Interviewer: The target is SH3 domain-binding glutamic acid-rich-like protein from Phlebobranchia: MGIVVYTTSVFLDKSMRDHQDKVLQFLEVNNIEAEIIDLTMHTSARDVMLERMPEDKKNGKVLPPQVFNGDVYCGSYEDFFLASEEGLPFSFFRIPPPPNSYEEKLLIKKNGCP

The starting antibody Fv, numbered sequentially along each chain: VH: EVQLVESGGGLVQPGGSLRLSCAASGFKFIDSLAHWVRQAPGKGLEWVAVIMTLFGDTAYADSVKGRFTISADTSKNTAYLQMNSLRAEDTAVYYCARTLLSGSLYLDYWGQGTLVTVSS VL: DIQMTQSPSSLSASVGDRVTITCRASQDIKLALAWYQQKPGKAPKLLIYSADRLASGVPSRFSGSGSGTDFTLTISSLQPEDFATYYCQQENSLPFTFGQGTKVEIK

Backbone model:
Amino acid sequence: MGIVVYTTSVFLDKSMRDHQDKVLQFLEVNNIEAEIIDLTMHTSARDVMLERMPEDKKNGKVLPPQVFNGDVYCGSYEDFFLASEEGLPFSFFRIPPPPNSYEEKLLIKKNGCP
Amino acid sequence: EVQLVESGGGLVQPGGSLRLSCAASGFKFIDSLAHWVRQAPGKGLEWVAVIMTLFGDTAYADSVKGRFTISADTSKNTAYLQMNSLRAEDTAVYYCARTLLSGSLYLDYWGQGTLVTVSS
Amino acid sequence: DIQMTQSPSSLSASVGDRVTITCRASQDIKLALAWYQQKPGKAPKLLIYSADRLASGVPSRFSGSGSGTDFTLTISSLQPEDFATYYCQQENSLPFTFGQGTKVEIK
């Protein structure tokens, strides 16, 4: 089971670069291993990504970054941002937060146990 | 051989609409960015719009935002520029140009251009 | 938006002359600069990309240099076919912006 991030190395909008960088930086800073698939280097991989995504997530433009953990679709930058605003960025990736972290304490409060 | 061929230019009244086409051969638009760049008579070059057909993402110059729409049909290997609410200052030769998805934003191939004249 | 300023706006030169055209960006664009040649009635043609890389099929008398904000296009020995208008373009970010052009004319 592993995290996969579909990315781009071509940007038409500086915010798209910033959004992708925030997701990738979180993974790097927290030493979370992930497979990075650059869609501009592997254009055929876009069809594979779309096939793996839930149908309700394909109603508009599908922009990188797109994050998976195994067969689970984690979301786009917007989903990462919302989870981060609630103090739950590790939960976005479907991985446990570090022991004694703020996020772990939030999850214990909400769920009553780890 | 890489080629880009524009068509659809002509004379139109202010407030009117035109649709430009850019047919590509020798490469696939899915592997590229397609741009429109225009040149008013006797003037310099002005970038107008871009589409990255891989994602359908687009960007526009402020001067045309809300009036022009760039699109592509990858099955026909063709990009389009739909121009609405045309103004006299939109009079120009419109060039189609390509950028490869190799991470650089230079325009390595250009079409011959198609003239759009907006006058009453 | 990144503004590109070319100098001079026009120049007159003879065949065999060394010609230098400069381009200044309003902010740091590192090496992200292209040069184009346009002859009357024709589309622009890419000459130089990434500040100093010669495009395929472009004669070696053309060269580019510079980084950051100041860039130069040099034609080492002007030929009859080089009389044209030259444009720089920043390739750093959208919107793409071009210099106003430099017309190279026969003296």
């Amino acid at each position: 089971m592993g995290i996969v991030v579909y990315t781009t190395s071509v940007f038409l909008d500086k915010s798209m670069r910033d959004h992708q960088d925030k997701v990738l930086q979180f993974l790097e800073v927290n030493n979370i291993e992930a497979e990075i698939i650059d869609l501009t280097m592997h254009t055929s991989a876009r069809d594979v990504m779309l096939e793996r995504m839930p149908e309700d997530k394909k109603n508009g433009k599908v922009l990188p970054p797109q994050v998976f953990n195994g067969d689970v679709y984690c979301g786009s930058y917007e989903d990462f941002f919302l989870a981060s605003e609630e103090g739950l960025p590790f939960s976005f990736f479907r991985i446990p937060p570090p022991p004694n972290s703020y996020e772990e304490k939030l999850l214990i409060k909400k769920n009553g146990c780890p | 051989e890489v080629q880009l061929v524009e068509s659809g230019g002509g004379l139109v009244q202010p407030g009117g609409s035109l649709r430009l086409s850019c047919a590509a051969s020798g490469f696939k638009f899915i592997d590229s960015l397609a741009h429109w760049v225009r040149q008013a008579p006797g003037k310099g070059l002005e970038w107008v719009a871009v589409i990255m057909t891989l994602f359908g993402d687009t960007a526009y110059a402020d001067s045309v935002k809300g009036r022009f729409t760039i699109s592509a049909d990858t099955s026909k290997n063709t990009a389009y520029l739909q121009m609405n609410s045309l103004r006299a200052e939109d009079t120009a030769v419109y060039y189609c140009a390509r950028t490869l998805l190799s991470g650089s934003l230079y325009l390595d191939y250009w079409g011959q251009g198609t003239l759009v004249t907006v006058s009453s | 938006d990144i503004q590109m300023t070319q100098s001079p706006s026009s120049l007159s030169a003879s065949v065999g002359d060394r010609v230098t055209i400069t381009c200044r960006a309003s902010q740091d664009i590192k090496l992200a600069l292209a040069w184009y040649q346009q002859k009357p009635g024709k589309a622009p043609k890419l000459l130089i990309y990434s500040a100093d890389r010669l495009a395929s099929g472009v004669p070696s008398r053309f060269s580019g240099s510079g980084s950051g904000t100041d860039f130069t296009l040099t034609i080492s020995s002007l030929q009859p076919e080089d009389f044209a208008t030259y444009y720089c373009q920043q390739e750093n970010s959208l919107p793409f912006t071009f210099g106003q052009g430099t017309k190279v004319e026969i003296k």

Designer: All structures and binding effects here are computed rather than measured.

Interviewer: Do heavy-chain L54K and F55L, with light-chain L94E, make binding tighter or looser?

Designer: Looser, by prediction, with no reliable pose. Heavy-chain Leu54 originally packs against the target's Leu39, Thr40, Thr43 and Arg46, and Phe55 against its Thr8, Met16, Leu39, Leu63 and Pro64. Adding charges and removing a ring probably suits this largely nonpolar surface poorly.

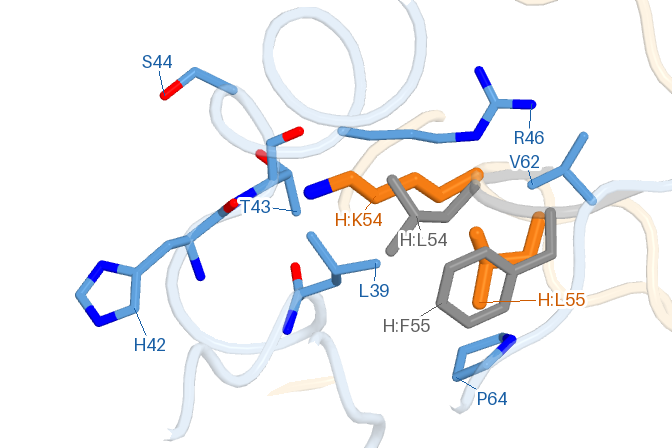
Heavy-chain F55L and L54K overlaid on the earlier pose near target Leu39, Arg46 and Pro64, with old side chains gray, new ones orange and target residues blue. Throughout, dashed lines are the polar contacts of just the one model drawn; the description keeps to bonds found in a majority of the models.

Interviewer: What is the expected effect of heavy-chain V50I, T58N and L101G?

Designer: Diminished binding is expected, and the pose is uncertain. In the starting design, heavy-chain Val50 contacts target Leu12, Thr58 is peripheral, and Leu101 covers target Val10 and Thr40. Glycine cannot supply that cover, which may contribute.

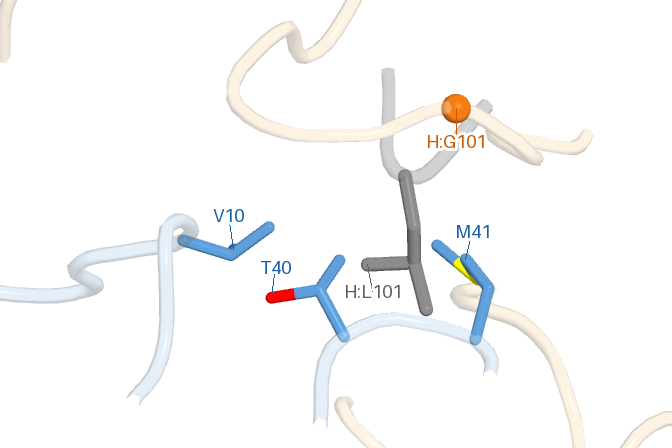
Heavy-chain L101G beside target Val10, Thr40 and Met41.

Interviewer: How is binding affected by light-chain L94V?

Designer: Positively, in the prediction, so this becomes the current lead. Both side chains, in CDR-L3, rest against target Leu12. The contact stays hydrophobic, but that doesn't explain valine's advantage.

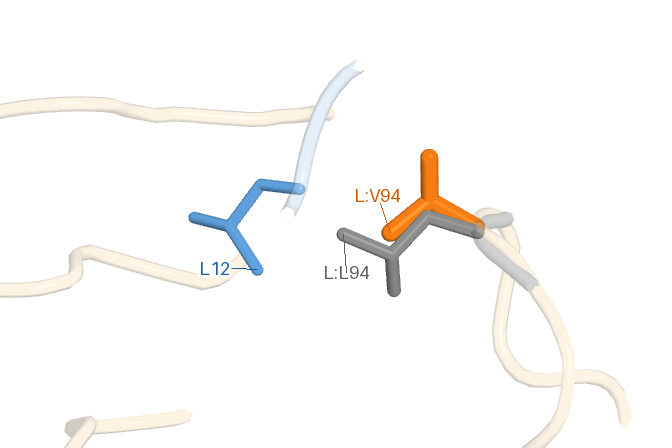
Light-chain L94V beside target Leu12.

Interviewer: What does heavy-chain L54T do to the bound state?

Designer: It is predicted to be strongly destabilised, with no dependable pose. This mutation stands alone, so CDR-H2's Leu54 matters. Threonine is probably too short and polar to replace its packing.

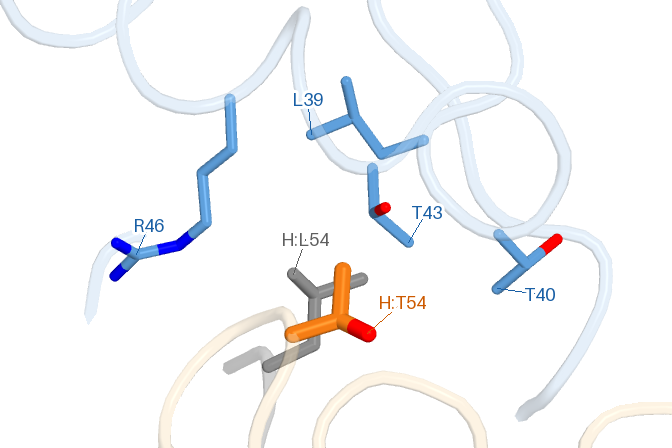
Heavy-chain L54T with target Leu39, Thr40, Thr43 and Arg46.

Interviewer: Would heavy-chain V50W, F55M and D57K strengthen the grip?

Designer: No, the modelled grip is far weaker and the pose unresolved. Heavy-chain Val50 and Asp57 both lie against target Leu12 in the current lead. Tryptophan might crowd that spot, while the other mutations reverse a charge and remove Phe55's ring.

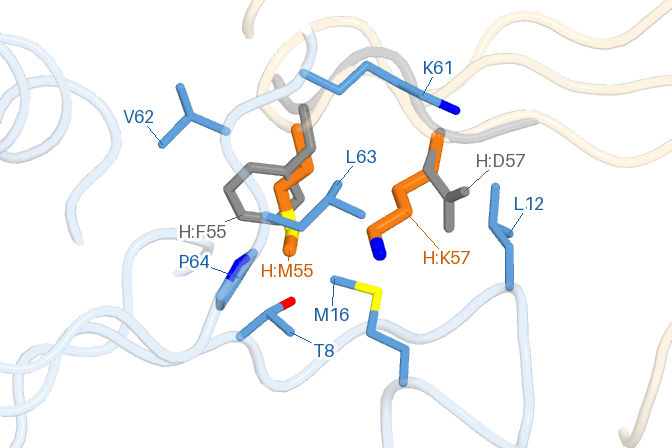
Heavy-chain F55M and D57K overlaid on the earlier pose near target Leu12, Lys61 and Leu63.

Interviewer: How would you classify heavy-chain D31S, F55L and L105P?

Designer: Strongly affinity-reducing, as computed, without a trustworthy pose. Heavy-chain Asp31's hydrogen bond to target Thr43 and Phe55's broad packing are both at risk. Leu105 only grazes target Val10, but proline could distort CDR-H3.

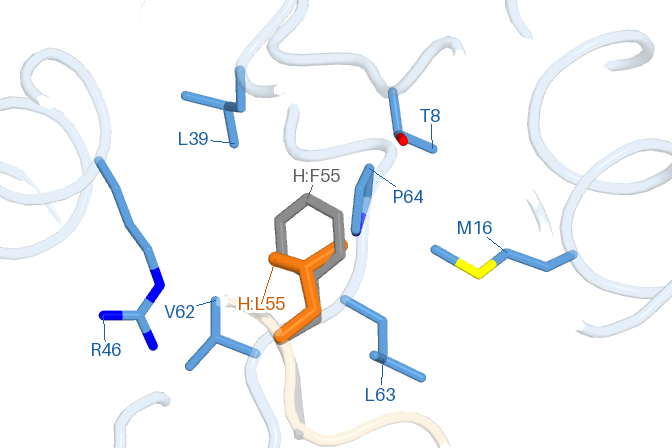
Heavy-chain F55L overlaid on the earlier pose near target Thr8, Leu39 and Pro64.

Interviewer: Is binding tighter or looser with heavy-chain L54Q, G56W and D57M?

Designer: Predicted to be much looser, with no clear placement. Glutamine makes heavy-chain position 54 polar, tryptophan adds bulk where Gly56 skims target Lys61, and methionine replaces Asp57 beside target Leu12. Any of these could unsettle CDR-H2.

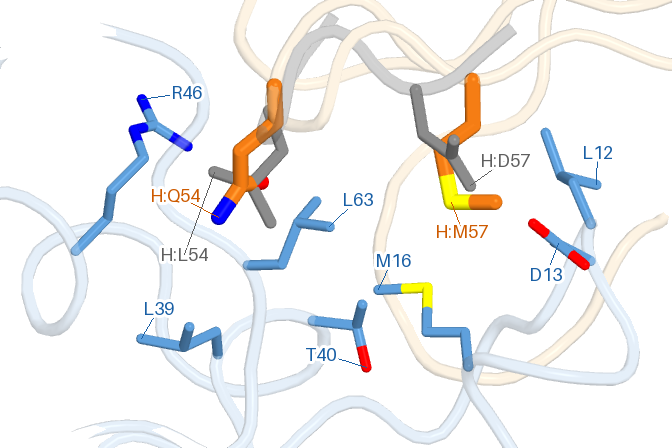
Heavy-chain L54Q and D57M with target Leu12, Leu39, Arg46 and Leu63.

Interviewer: What should we expect from heavy-chain L54V, F55M and L101I?

Designer: Greatly diminished binding is expected, and no convincing pose emerges. All three positions pack against the target in the current lead, and all stay hydrophobic. I infer that shape matters as well as greasiness.

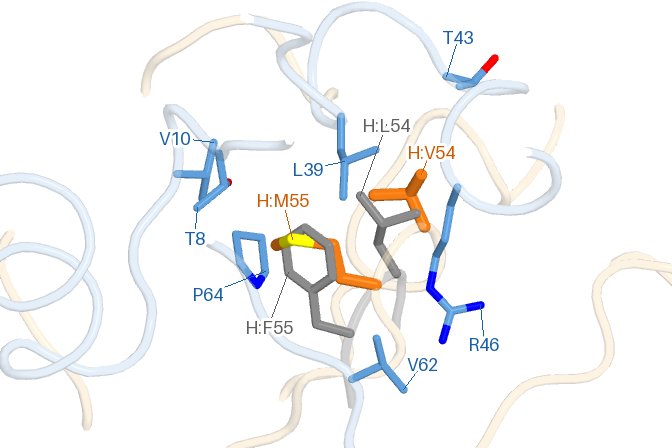
Heavy-chain F55M and L54V near target Leu39, Arg46 and Pro64.

Interviewer: How do heavy-chain S32A and G56N, with light-chain E91D, affect binding?

Designer: Very positively, by prediction, and all three enter the current lead. Heavy-chain Asn56 packs against target Gly60, where glycine only brushed Lys61. Neighbouring heavy-chain Asp57 gains a salt bridge with target Lys61 and packing against Leu63. The other two positions make no lasting target contact before or after. A better-seated CDR-H2 is plausible, though this step isolates no mutation.

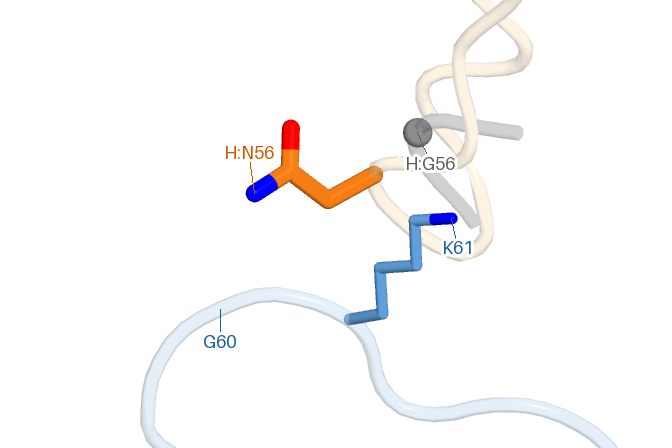
Heavy-chain G56N beside target Gly60 and Lys61.

Interviewer: How does the bound state respond to heavy-chain D31N, L33V and L54N?

Designer: It is greatly destabilised in the model, leaving the pose in doubt. Heavy-chain Leu33 only skirts target Val10 and Leu12, and asparagine could still hydrogen-bond like Asp31. Losing Leu54's packing is the likeliest cause.

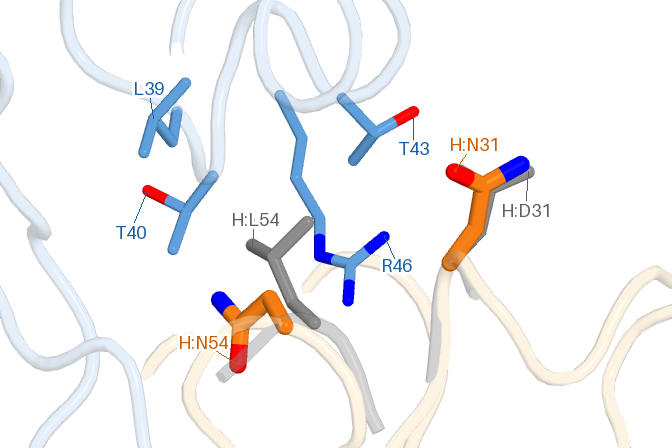
Heavy-chain L54N and D31N overlaid on the earlier pose near target Thr43 and Arg46.

Interviewer: Would heavy-chain L54T strengthen the grip of this newer lead?

Designer: No, the predicted grip weakens sharply. Thr54 keeps the backbone hydrogen bond to target Arg46 but loses the packing against Leu39, Thr40, Thr43 and Arg46. That points to the side chain as leucine's real contribution.

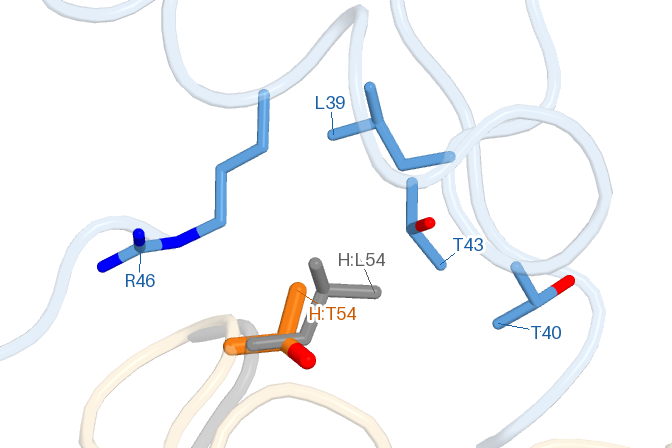
Heavy-chain L54T beside target Leu39, Thr40, Thr43 and Arg46.

Interviewer: Which class do heavy-chain L54S, N56D and L101Q fall into?

Designer: Predicted to be strongly affinity-reducing. Heavy-chain Asp56 gains a salt bridge with target Arg46, but Asp57 loses its own with Lys61. Ser54 keeps only the backbone hydrogen bond, and Gln101 lets go of target Val10 and Thr40. The new contacts apparently cannot repay the losses.

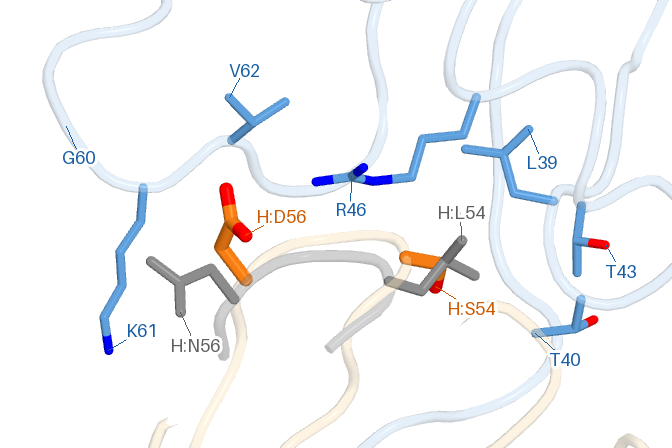
Heavy-chain L54S and N56D near target Arg46, Gly60 and Lys61.

Interviewer: Do heavy-chain G103P and L105F, with light-chain V94I, tighten or loosen binding?

Designer: They are predicted to tighten it, and the current lead takes all three. Heavy-chain Phe105 packs against target Val10 and Leu12, where leucine made only glancing contact. Heavy-chain Asn56 also gains a hydrogen bond to target Gly60's backbone. Heavy-chain Pro103 and light-chain Ile94 remain marginal contacts. The ring may fill out the hydrophobic patch and proline may stiffen CDR-H3, but their effects aren't separable.

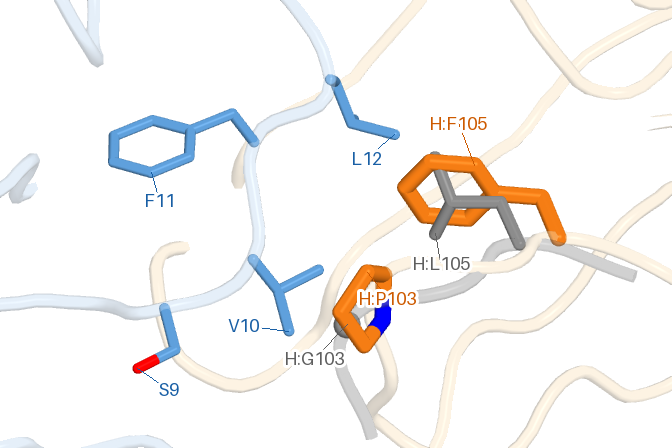
Heavy-chain L105F and G103P beside target Ser9, Val10, Phe11 and Leu12.

Interviewer: What effect is expected from heavy-chain N56G, T99R and S102R?

Designer: Binding is expected to fall steeply, with no credible pose. Glycine removes the side chain that engages target Gly60. Heavy-chain Thr99 has no steady target contact and Ser102 hardly reaches target Val10, yet bulky, charged arginines could disrupt CDR-H3.

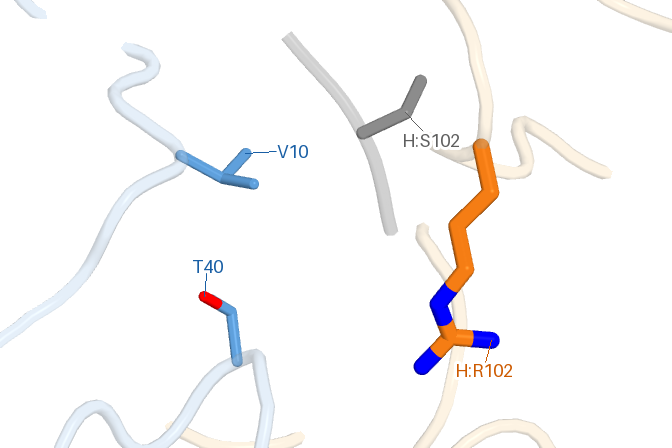
Heavy-chain S102R overlaid on the earlier pose near target Val10 and Thr40.

Interviewer: How is binding affected by heavy-chain D31N, D57Q and S102V?

Designer: Negatively, in the model. Heavy-chain Asn31 keeps the hydrogen bond to target Thr43, and Val102 stays marginal. Neutral Gln57 retains target Leu63 but loses Leu12 and the Lys61 salt bridge. Heavy-chain Phe55 and Asn56 also lose hydrogen bonds to the backbones of target Val62 and Gly60, suggesting that Asp57 helps seat CDR-H2.

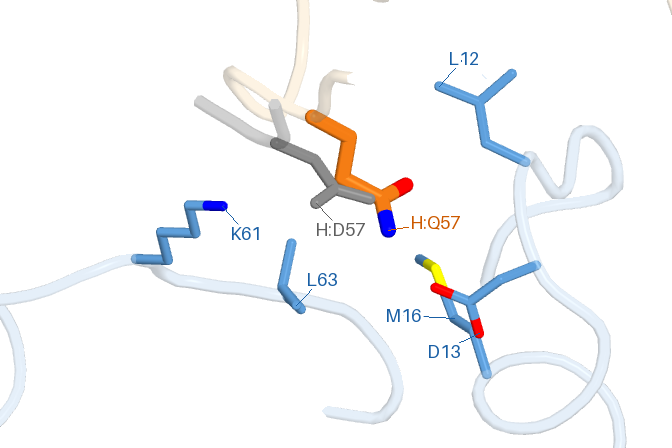
Heavy-chain D57Q near target Leu12, Lys61 and Leu63.

Interviewer: How would you characterise the bound state with heavy-chain D31Y, M52E and F105S?

Designer: Heavily destabilised, by prediction. The pose shifts, and heavy-chain Tyr31 rests on target Thr40 instead of bonding to Thr43. Glu52 and Ser105 give up the packing on target Val10 and Leu12, probably being too polar for that patch. Heavy-chain Leu33 picks up contacts there, but Leu54 and Phe55 lose some of theirs.

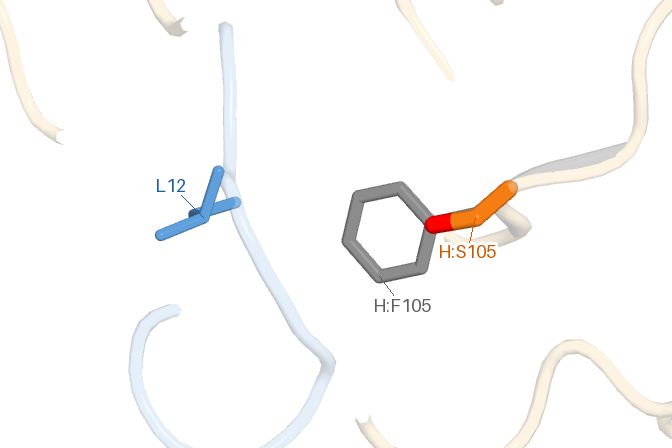
Heavy-chain F105S beside target Leu12, with the old binder overlaid on the new pose.

Interviewer: Would heavy-chain N56Q and T58L, with light-chain I94K, strengthen the grip?

Designer: No, the computed grip weakens. The longer heavy-chain Gln56 loses target Gly60, and Phe55 loses its backbone bond to target Val62. Heavy-chain Leu58 remains peripheral, while light-chain Lys94 actually packs against target Leu12. Asparagine's shorter reach may fit better, though the mutations come together.

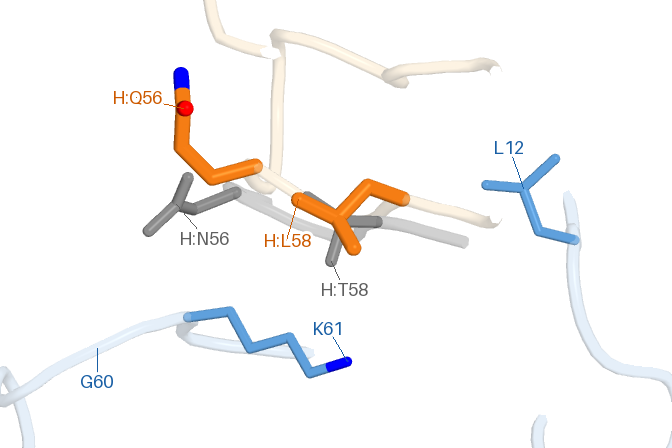
Heavy-chain N56Q and T58L near target Leu12, Gly60 and Lys61.

Interviewer: Which design comes out best overall?

Designer: The one carrying heavy-chain S32A, G56N, G103P and L105F, with light-chain E91D and L94I. Its predicted binding is far better than the start's, and its interface is confidently modelled.

Its sequence: VH: EVQLVESGGGLVQPGGSLRLSCAASGFKFIDALAHWVRQAPGKGLEWVAVIMTLFNDTAYADSVKGRFTISADTSKNTAYLQMNSLRAEDTAVYYCARTLLSPSFYLDYWGQGTLVTVSS VL: DIQMTQSPSSLSASVGDRVTITCRASQDIKLALAWYQQKPGKAPKLLIYSADRLASGVPSRFSGSGSGTDFTLTISSLQPEDFATYYCQQDNSIPFTFGQGTKVEIK

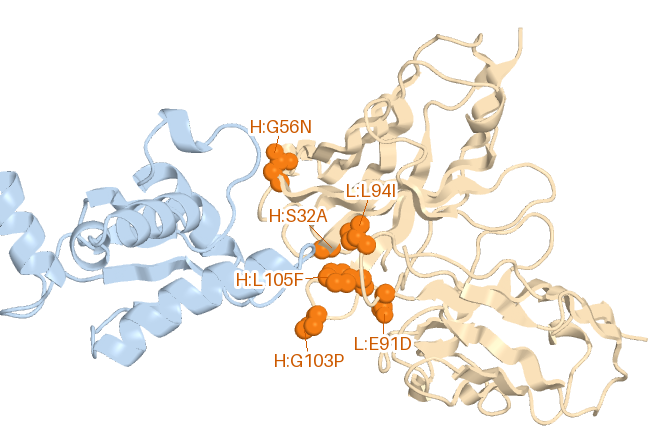
The final complex, with target pale blue, binder pale orange and side chains that differ from the start as orange spheres.

Interviewer: What does this target want from a binder?

Designer: The predictions favor an interface centred on heavy-chain CDR-H2. Leu54 has the clearest support, fitting against target Leu39, Thr40, Thr43 and Arg46. Beside it, they favor aromatic Phe55 against target Leu39, Leu63 and Pro64, although its replacements always come with other mutations.

Around target Val10 and Leu12, they favor hydrophobic cover from heavy-chain Val50, Met52, Leu101 and Phe105, with valine or isoleucine at light-chain position 94. The favored polar partners are heavy-chain Asn56 for target Gly60's backbone, acidic Asp57 for target Lys61, and a hydrogen-bonding side chain at position 31 for target Thr43.

They argue against shortening heavy-chain Leu54 or making it polar and, less directly, against removing Phe55's ring, neutralising Asp57 or trading hydrophobic packing for polar side chains.